# Nanobody mutations against a UPF0033 domain

A leucine heads an acidic loop on the UPF0033 domain-containing protein from Sphingomonadaceae. That loop, together with neighboring strands, a helix and a second proline-bearing loop, formed the site for a 117-residue nanobody (VHH). The structures and binding effects described here were all predicted by computation, and none was measured.

Target sequence, possibly one domain of the protein: MVSGVVRIDARGMRCPWPAVRLAKALRGGATSVTVIADDPQAPTELASVATAANAKMEIVLDEVYPTFVVTLR

Starting nanobody: QVQLQESGGGLVQPGGSLRLSCAASGSTSGINRMGWYRQAPGKQRELVAAIKRDGSPNYADSVKGRFTISRDNAKNTVYLQMNSLKPEDTAVYYCTALDTKRFRYYWGQGTQVTVSS

Predicted complex (target, then binder):
């Protein structure tokens, strides 16, 4: 399997759906997941999923939309 | 923990101008990116403009050249100058602030902008 970036466009989704999609991608074997999300609770919820998966989350500030990159350690 | 207070909305004729302001108060030390979203009735909310702490702006294509975002870091305040307004700019405009230290995304209550004859 090629390790790959999975991209999830979750703009307009309310919590918990951005986090559910992130969790599903990680369970499916993704090693790096990029999530675009703008729900007020999304950063907190995505960070919780990343922590539970022993992954690192960073916020990409040079994107137009709020963008969160979750990478397995 | 962070409150966002918007002002400056209103009714304006096509071709007119408005200036929106939004002040952040509370635990603001982690706020890096501030900006504006808008939502028209029956539509999904969309990003209009955002500005980082260093002053670097981003704009949606639909507003480039007409809208200008700026910020005053000392006051934790972001501004949106809207020129050449069109009826399709009619929406509730929401101030946003992204706290990259605490992983929080704050949204204001919104201010109505109506562009109509």
């Amino acid at each position: 399997m090629v390790s790959g970036v999975v991209r999830i466009d979750a703009r307009g989704m309310r919590c918990p759906w951005p986090a559910v999609r992130l969790a599903k991608a990680l369970r499916g074997g993704a090693t790096s997941v990029t999530v675009i999300a703008d729900d007020p609770q999304a950063p907190t919820e995505l960070a919780s999923v990343a922590t539970a998966a022993n992954a690192k989350m960073e916020i990409v500030l040079d994107e137009v939309y709020p963008t969160f990159v979750v990478t397995l350690r | 923990q962070v409150q966002l207070q918007e002002s400056g909305g209103g009714l304006v004729q096509p071709g007119g101008s408005l200036r929106l302001s939004c002040a952040a108060s509370g635990s603001t030390s982690g706020i890096n990116r501030m900006g504006w979203y808008r939502q028209a009735p029956g539509k999904q909310r969309e990003l209009v403009a955002a500005i980082k702490r260093d002053g670097s702006p981003n704009y949606a294509d639909s507003v480039k050249g007409r809208f200008t975002i700026s910020r005053d870091n000392a006051k934790n305040t972001v501004y949106l100058q809207m020129n050449s307004l069109k009826p399709e700019d009619t929406a509730v405009y929401y101030c946003t602030a992204l706290d990259t230290k605490r992983f929080r995304y704050y949204w204001g209550q919104g201010t109505q902008v109506t562009v109509s004859s």

Numbering runs sequentially along each chain rather than by an antibody scheme. All mutations were in the nanobody, and each variant was built from and compared with the best design so far.

## 1. Tyr105Trp

Tyr105Trp, in CDR3, was favored by the calculation and carried forward. The tyrosine had rested against the target's Asp38, Pro40, Pro43 and Pro66, and tryptophan kept all but Pro40. The binder's Arg33 gained contact with target Leu61, and its Leu98 with Pro66, while its Tyr37 and Arg45 lost their packing and salt bridge, respectively, with Asp38. The broader indole ring may have suited this proline-rich surface enough to outweigh those losses.

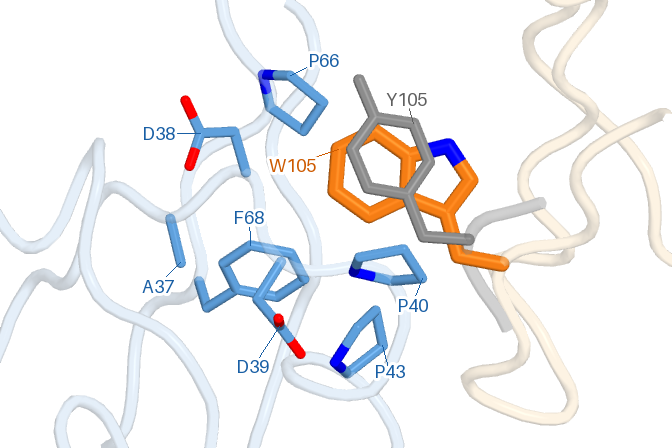
Tyr105Trp beside target Asp38, Pro40, Pro43 and Pro66, with the old side chain gray, the new one orange and target residues blue. Here and below, any dashes link polar atoms that lie close in one sampled model; only those that persist from model to model count as bonds in the text.

## 2. Asn58Ser

The calculation was indifferent to Asn58Ser, in CDR2, and it was not kept. Asparagine had packed against the target's Val64, which the shorter serine hardly reached. That contact apparently contributed little.

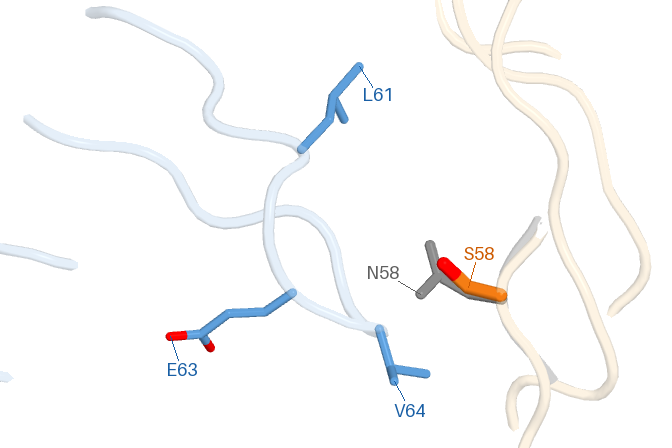
Asn58Ser near target Leu61, Glu63 and Val64.

## 3. Lys52Phe

Lys52Phe, in CDR2, had a strongly negative predicted effect. Lysine had lain against the target's Leu61, and with phenylalanine the complex could not be placed reliably. No new contacts could therefore be read, though a rigid ring may fit poorly where a flexible, positive side chain had bordered the target's acidic Asp62 and Glu63.

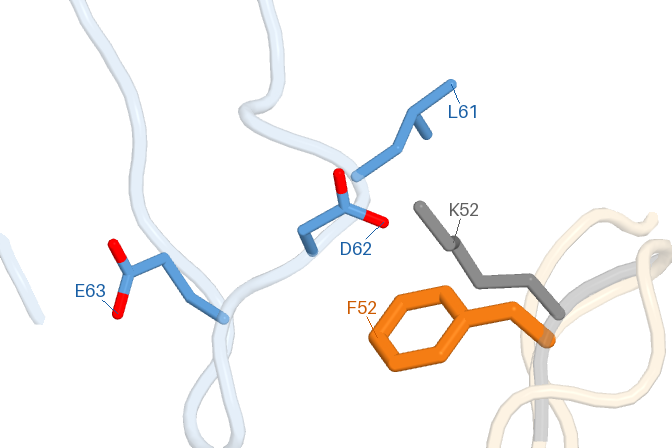
Lys52Phe near target Leu61, Asp62 and Glu63.

## 4. Asp99Val

Asp99Val, in CDR3, was heavily disfavored. Aspartate had only grazed the target's Ile59, and valine made no consistent contact. Elsewhere, the binder's Phe103 lost its backbone hydrogen bonds to target Thr44, and its Asn32 came away from Leu61. These indirect losses suggest that the aspartate helped hold CDR3 in shape.

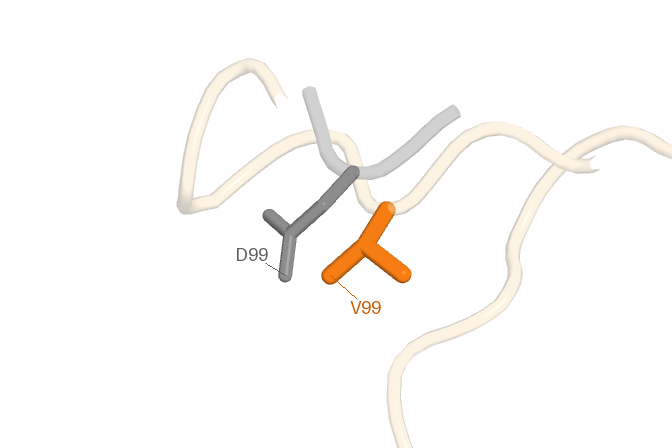
Asp99Val, with no target residue close enough to be drawn.

## 5. Asn58Ile

For Asn58Ile, the predicted effect was negative. Isoleucine packed against the target's Val64 just as asparagine had. The binder also gained a hydrogen bond from Arg33 to the backbone of target Leu61, a salt bridge from Lys52 to Asp62, and packing of Thr100 on Leu61. The contacts did not explain the decline.

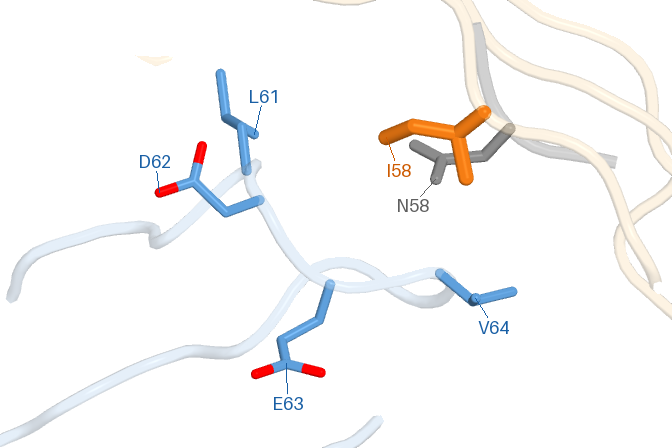
Asn58Ile beside target Leu61, Asp62, Glu63 and Val64.

## 6. Phe103Tyr

The calculation disfavored Phe103Tyr, in CDR3. Both rings lay against the target's Pro43, Ala47, Met57 and Ile59, and both residues hydrogen-bonded to Thr44 through their backbone. Tyrosine added a hydrogen bond to the Met57 backbone, and the binder's Lys52 formed a salt bridge with target Asp62. Bringing a hydroxyl into this mostly nonpolar pocket may have cost more in lost hydration than the new bond repaid.

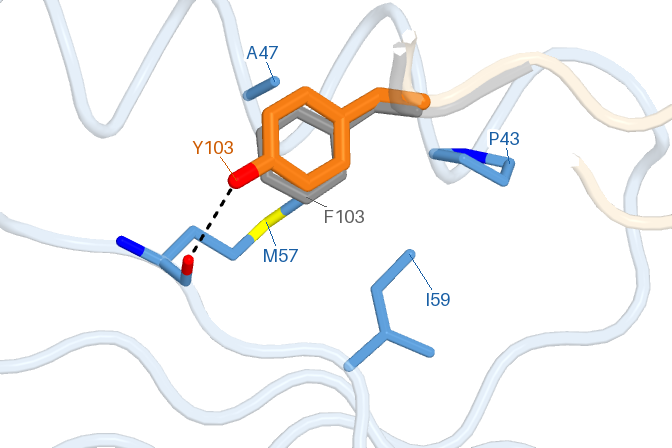
Phe103Tyr among target Pro43, Ala47, Met57 and Ile59.

## 7. Lys52Ser/Phe103Tyr

Lys52Ser/Phe103Tyr had a negative predicted effect. Serine kept only a trace of the lysine's contact with target Leu61, while tyrosine again held the phenylalanine's contacts and added the bond to the Met57 backbone. The binder's Arg33 gained a hydrogen bond to the backbone of target Leu61, but its Leu98 left Ile59. Since Phe103Tyr was disfavored alone, the serine's own effect remained unclear.

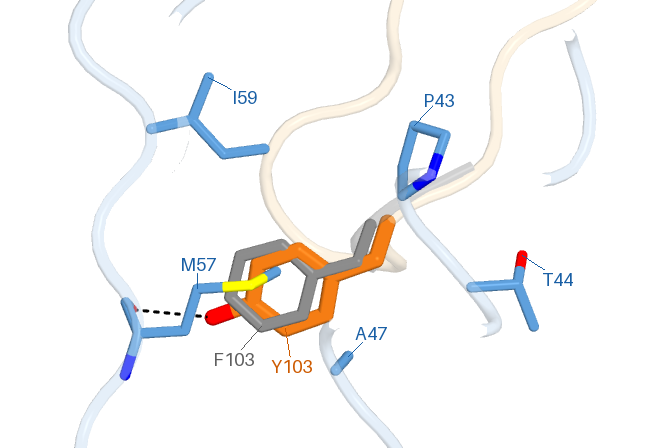
Phe103Tyr in the double variant, with target Pro43, Thr44, Ala47, Met57 and Ile59.

## 8. Asn58Leu/Leu98Phe

Asn58Leu/Leu98Phe was strongly disfavored. At position 58, contact moved from the target's Val64 to the charged Asp62, a poor partner for leucine. In CDR3, Leu98 had touched target Ile59 and Pro66, whereas phenylalanine reached Pro43, Ile59, Leu61 and Phe68. The binder's Arg33 gained a bond to the Leu61 backbone, but its Leu47 lost target Tyr65 and its Thr100 lost Ile59. The larger ring may have displaced its neighbors, although neither mutation was tested alone.

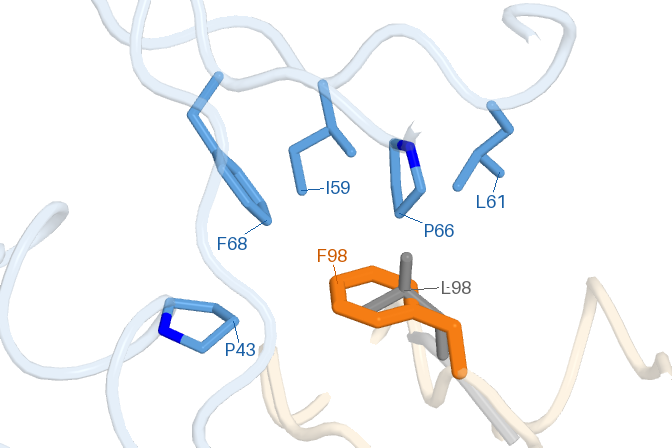
Leu98Phe among target Pro43, Ile59, Leu61, Pro66 and Phe68.

## 9. Arg33Asp

The predicted effect of Arg33Asp, in CDR1, was sharply negative. Arginine had packed against the target's Leu61 and Pro66 and hydrogen-bonded to the backbone of Glu63 and Val64. With aspartate, no dependable binding arrangement emerged. A short, negative side chain probably offered little to the nonpolar residues and was repelled by the acidic loop.

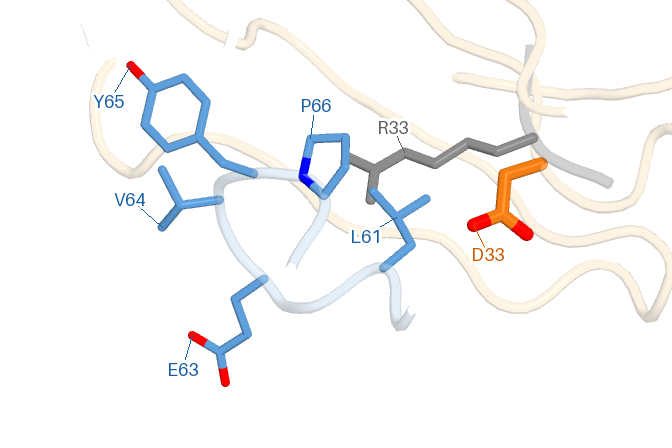
Arg33Asp near target Leu61, Glu63, Val64 and Pro66.

## 10. Thr100Ile

Thr100Ile, in CDR3, was disfavored by the calculation. Threonine had touched the target's Ile59, and isoleucine touched both Ile59 and Leu61. The added nonpolar contact did not account for the result; space may have been tight, or the hydroxyl may have been useful to the binder's own loop.

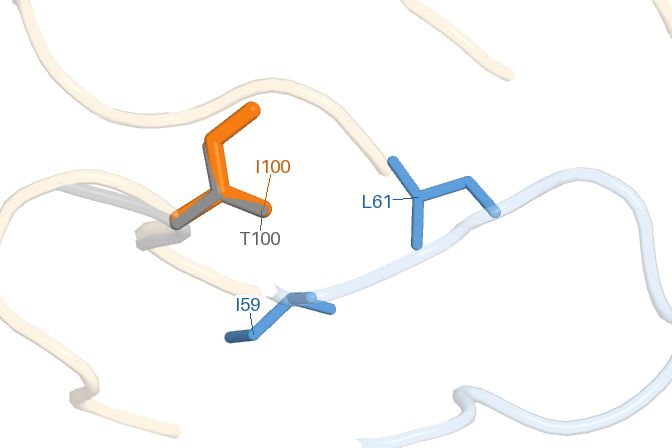
Thr100Ile beside target Ile59 and Leu61.

## 11. Asn58Arg

Asn58Arg had a positive predicted effect and joined Trp105 in the best design so far. Where asparagine had met only the target's Val64, arginine packed along Glu63 and Val64 and hydrogen-bonded to the backbone of Asp62. Its length and hydrogen-bond donors probably let it engage the loop in a way that serine and isoleucine could not. The positive charge may also have helped, although no salt bridge appeared.

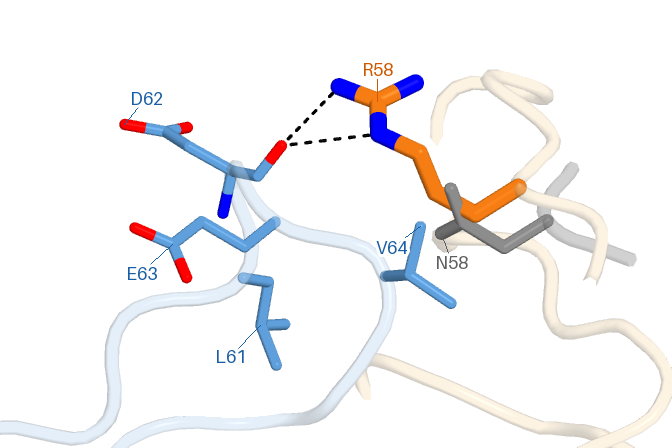
Asn58Arg alongside target Asp62, Glu63 and Val64.

## 12. Thr100Tyr

The calculation strongly disfavored Thr100Tyr. Like isoleucine, tyrosine extended the threonine's contact with target Ile59 to Leu61. The binder's Trp105 gained target Asp39 and Pro40 but lost Phe68, which it touched in the best design so far. Binder Arg33 also lost Leu61, and Leu98 lost Pro66. Both larger residues had now done worse than threonine, suggesting limited room at this position.

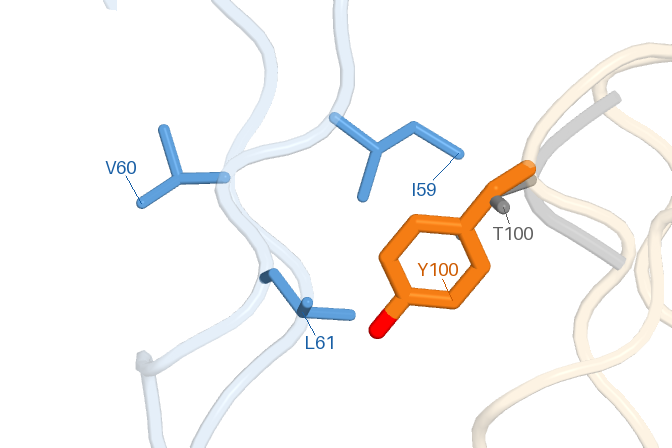
Thr100Tyr beside target Ile59, Val60 and Leu61.

## 13. Arg33His/Phe103Pro

For Arg33His/Phe103Pro, the predicted effect was large and negative. Histidine packed on the target's Leu61 and bonded to its backbone, but gave up the arginine's contacts with Glu63, Val64 and Pro66. Proline retained only target Ala47 from the phenylalanine's pocket and lost the hydrogen bonds to Thr44, consistent with its lack of a backbone NH. The binder's Trp105 also left target Phe68. The emptied pocket was a plausible cause, but the two mutations were not separated.

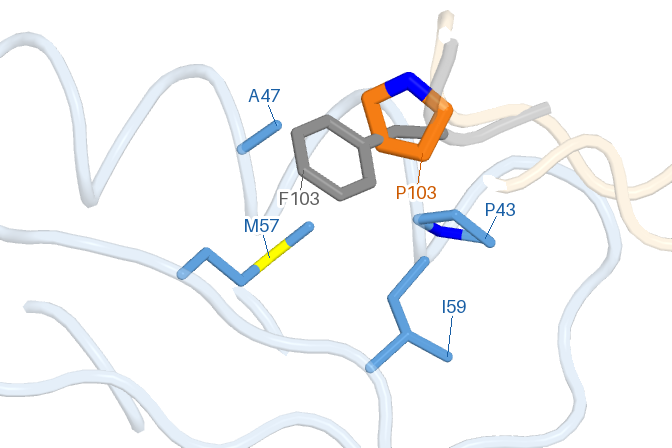
Phe103Pro with target Pro43, Ala47, Met57 and Ile59.

## 14. Asn32Ala/Arg33Leu

Asn32Ala/Arg33Leu, in CDR1, was favored and carried forward alongside Arg58 and Trp105. Alanine only brushed the target's Leu61, on which asparagine had packed. Leucine preserved the arginine's packing on Leu61 and Pro66 without its bonds to the Glu63 and Val64 backbone. Meanwhile, the binder's Arg58 traded its backbone partner, target Asp62, for Leu61 and Glu63. Leucine may have supplied the nonpolar contact while Arg58 served the loop's backbone, but the gain belonged to the pair of mutations.

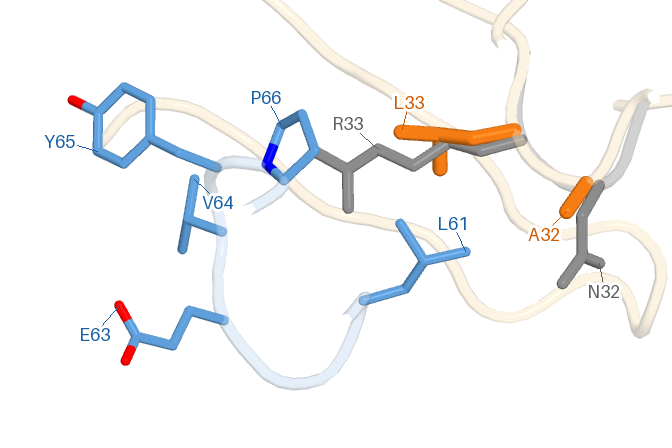
Asn32Ala/Arg33Leu near target Leu61, Glu63, Val64 and Pro66.

## 15. Arg58Gly

Arg58Gly was disfavored. Glycine lost the arginine's hydrogen bonds to the backbone of target Leu61 and Glu63 and scarcely touched Val64. The binder's Leu33 and Ala50 picked up Val64, and its Lys52 bonded to the Leu61 backbone, while its Leu47 lost Val64 and Trp105 lost Phe68. The neighbors apparently could not make up for the arginine.

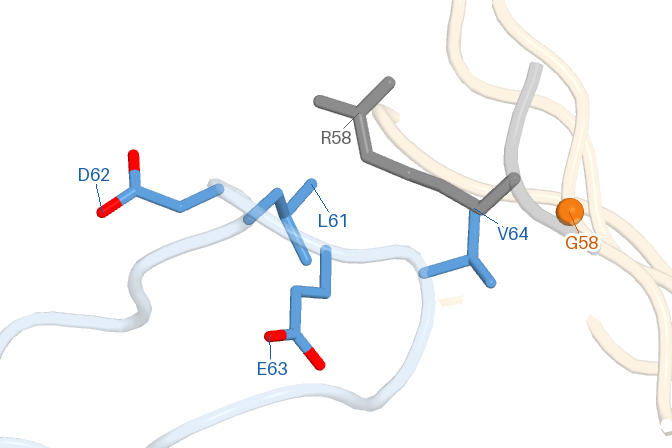
Arg58Gly near target Leu61, Asp62, Glu63 and Val64.

## 16. Phe103Gln

Phe103Gln had a negative predicted effect. Glutamine still touched the target's Met57 and Ile59 and bonded to the Met57 backbone, but lost the phenylalanine's contacts with Pro43, Thr44 and Ala47. The binder's Arg58 came off target Val64, and a close approach of like charges between binder Arg45 and target Arg14 disappeared. As with tyrosine, a polar bond to Met57 seemed a poor exchange for a wholly nonpolar ring.

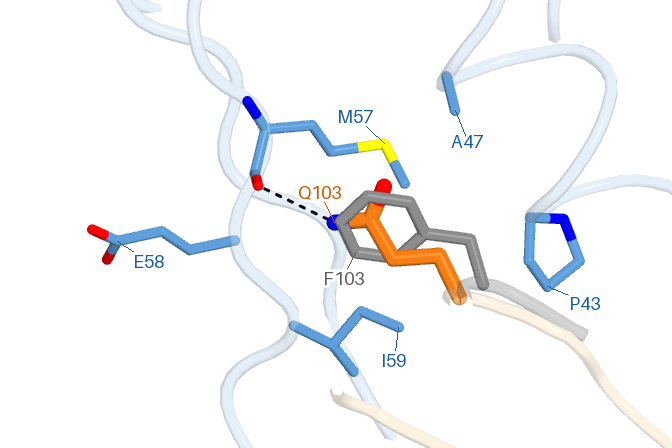
Phe103Gln among target Pro43, Ala47, Met57 and Ile59.

## 17. Trp105Ile

Trp105Ile was heavily disfavored by the calculation. Tryptophan had by now spanned the target's Ala37, Asp38, Pro43, Pro66 and Phe68. Isoleucine lost Ala37 and Phe68, though its backbone bonded to that of Pro40. The binder's Leu33 left target Leu61 and Pro66, and its Gln44 left Gly12. New contacts from binder Ala32 to Leu61, and from Lys52 and Arg58 to Asp62, did not compensate. A broad aromatic face was probably needed to fill this hollow.

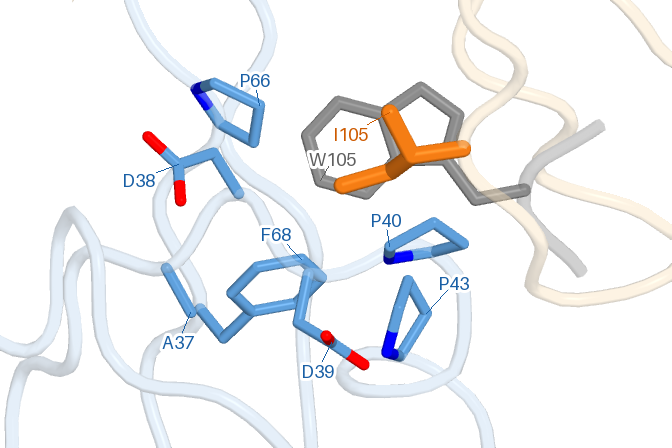
Trp105Ile among target Ala37, Asp38, Pro40, Pro43, Pro66 and Phe68.

## The resulting design

The best design overall was variant 14, carrying Asn32Ala/Arg33Leu/Asn58Arg/Tyr105Trp. The calculation strongly favored it over the starting nanobody and modelled its interface with confidence.

Final sequence: QVQLQESGGGLVQPGGSLRLSCAASGSTSGIALMGWYRQAPGKQRELVAAIKRDGSPRYADSVKGRFTISRDNAKNTVYLQMNSLKPEDTAVYYCTALDTKRFRWYWGQGTQVTVSS

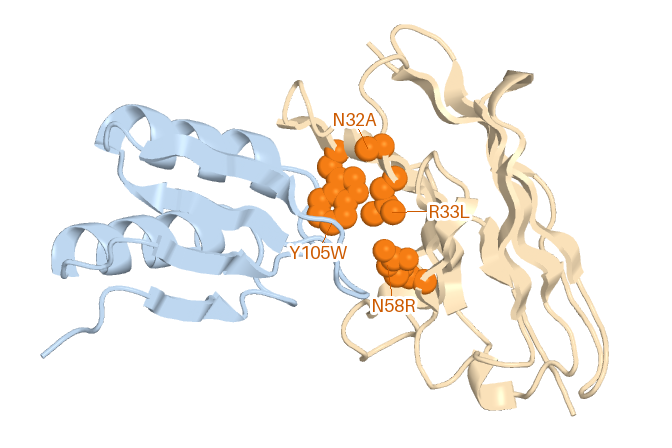
The whole final complex, with the target pale blue, the binder pale orange and the side chains that differ from the start shown as orange spheres.

## What the target wants from a binder

The predictions favored two aromatic anchors in CDR3: tryptophan at 105, against the target's Ala37, Asp38, Pro43, Pro66 and Phe68, and phenylalanine at 103, against Pro43, Ala47, Met57 and Ile59, with its backbone bonded to Thr44. Beside them, the calculation preferred a small threonine at 100 and the barely contacting Asp99. Leu98 stayed on target Ile59 and Pro66.

Along the target's acidic loop, the predictions favored arginine at 58 to bond to the backbone, and leucine at 33, paired with alanine at 32, to cover Leu61 and Pro66. Lys52 remained against target Leu61. The framework residues Tyr37, Gln44, Arg45, Leu47 and Trp107 completed the interface but were never varied.

The calculation argued against a negative charge at 33, phenylalanine at 52, isoleucine or glycine at 58, valine at 99, extra bulk at 100, polar groups at 103 and a smaller side chain at 105. Added contacts often accompanied a worse prediction, so the favored designs were those that suited each patch chemically while keeping both aromatic anchors seated.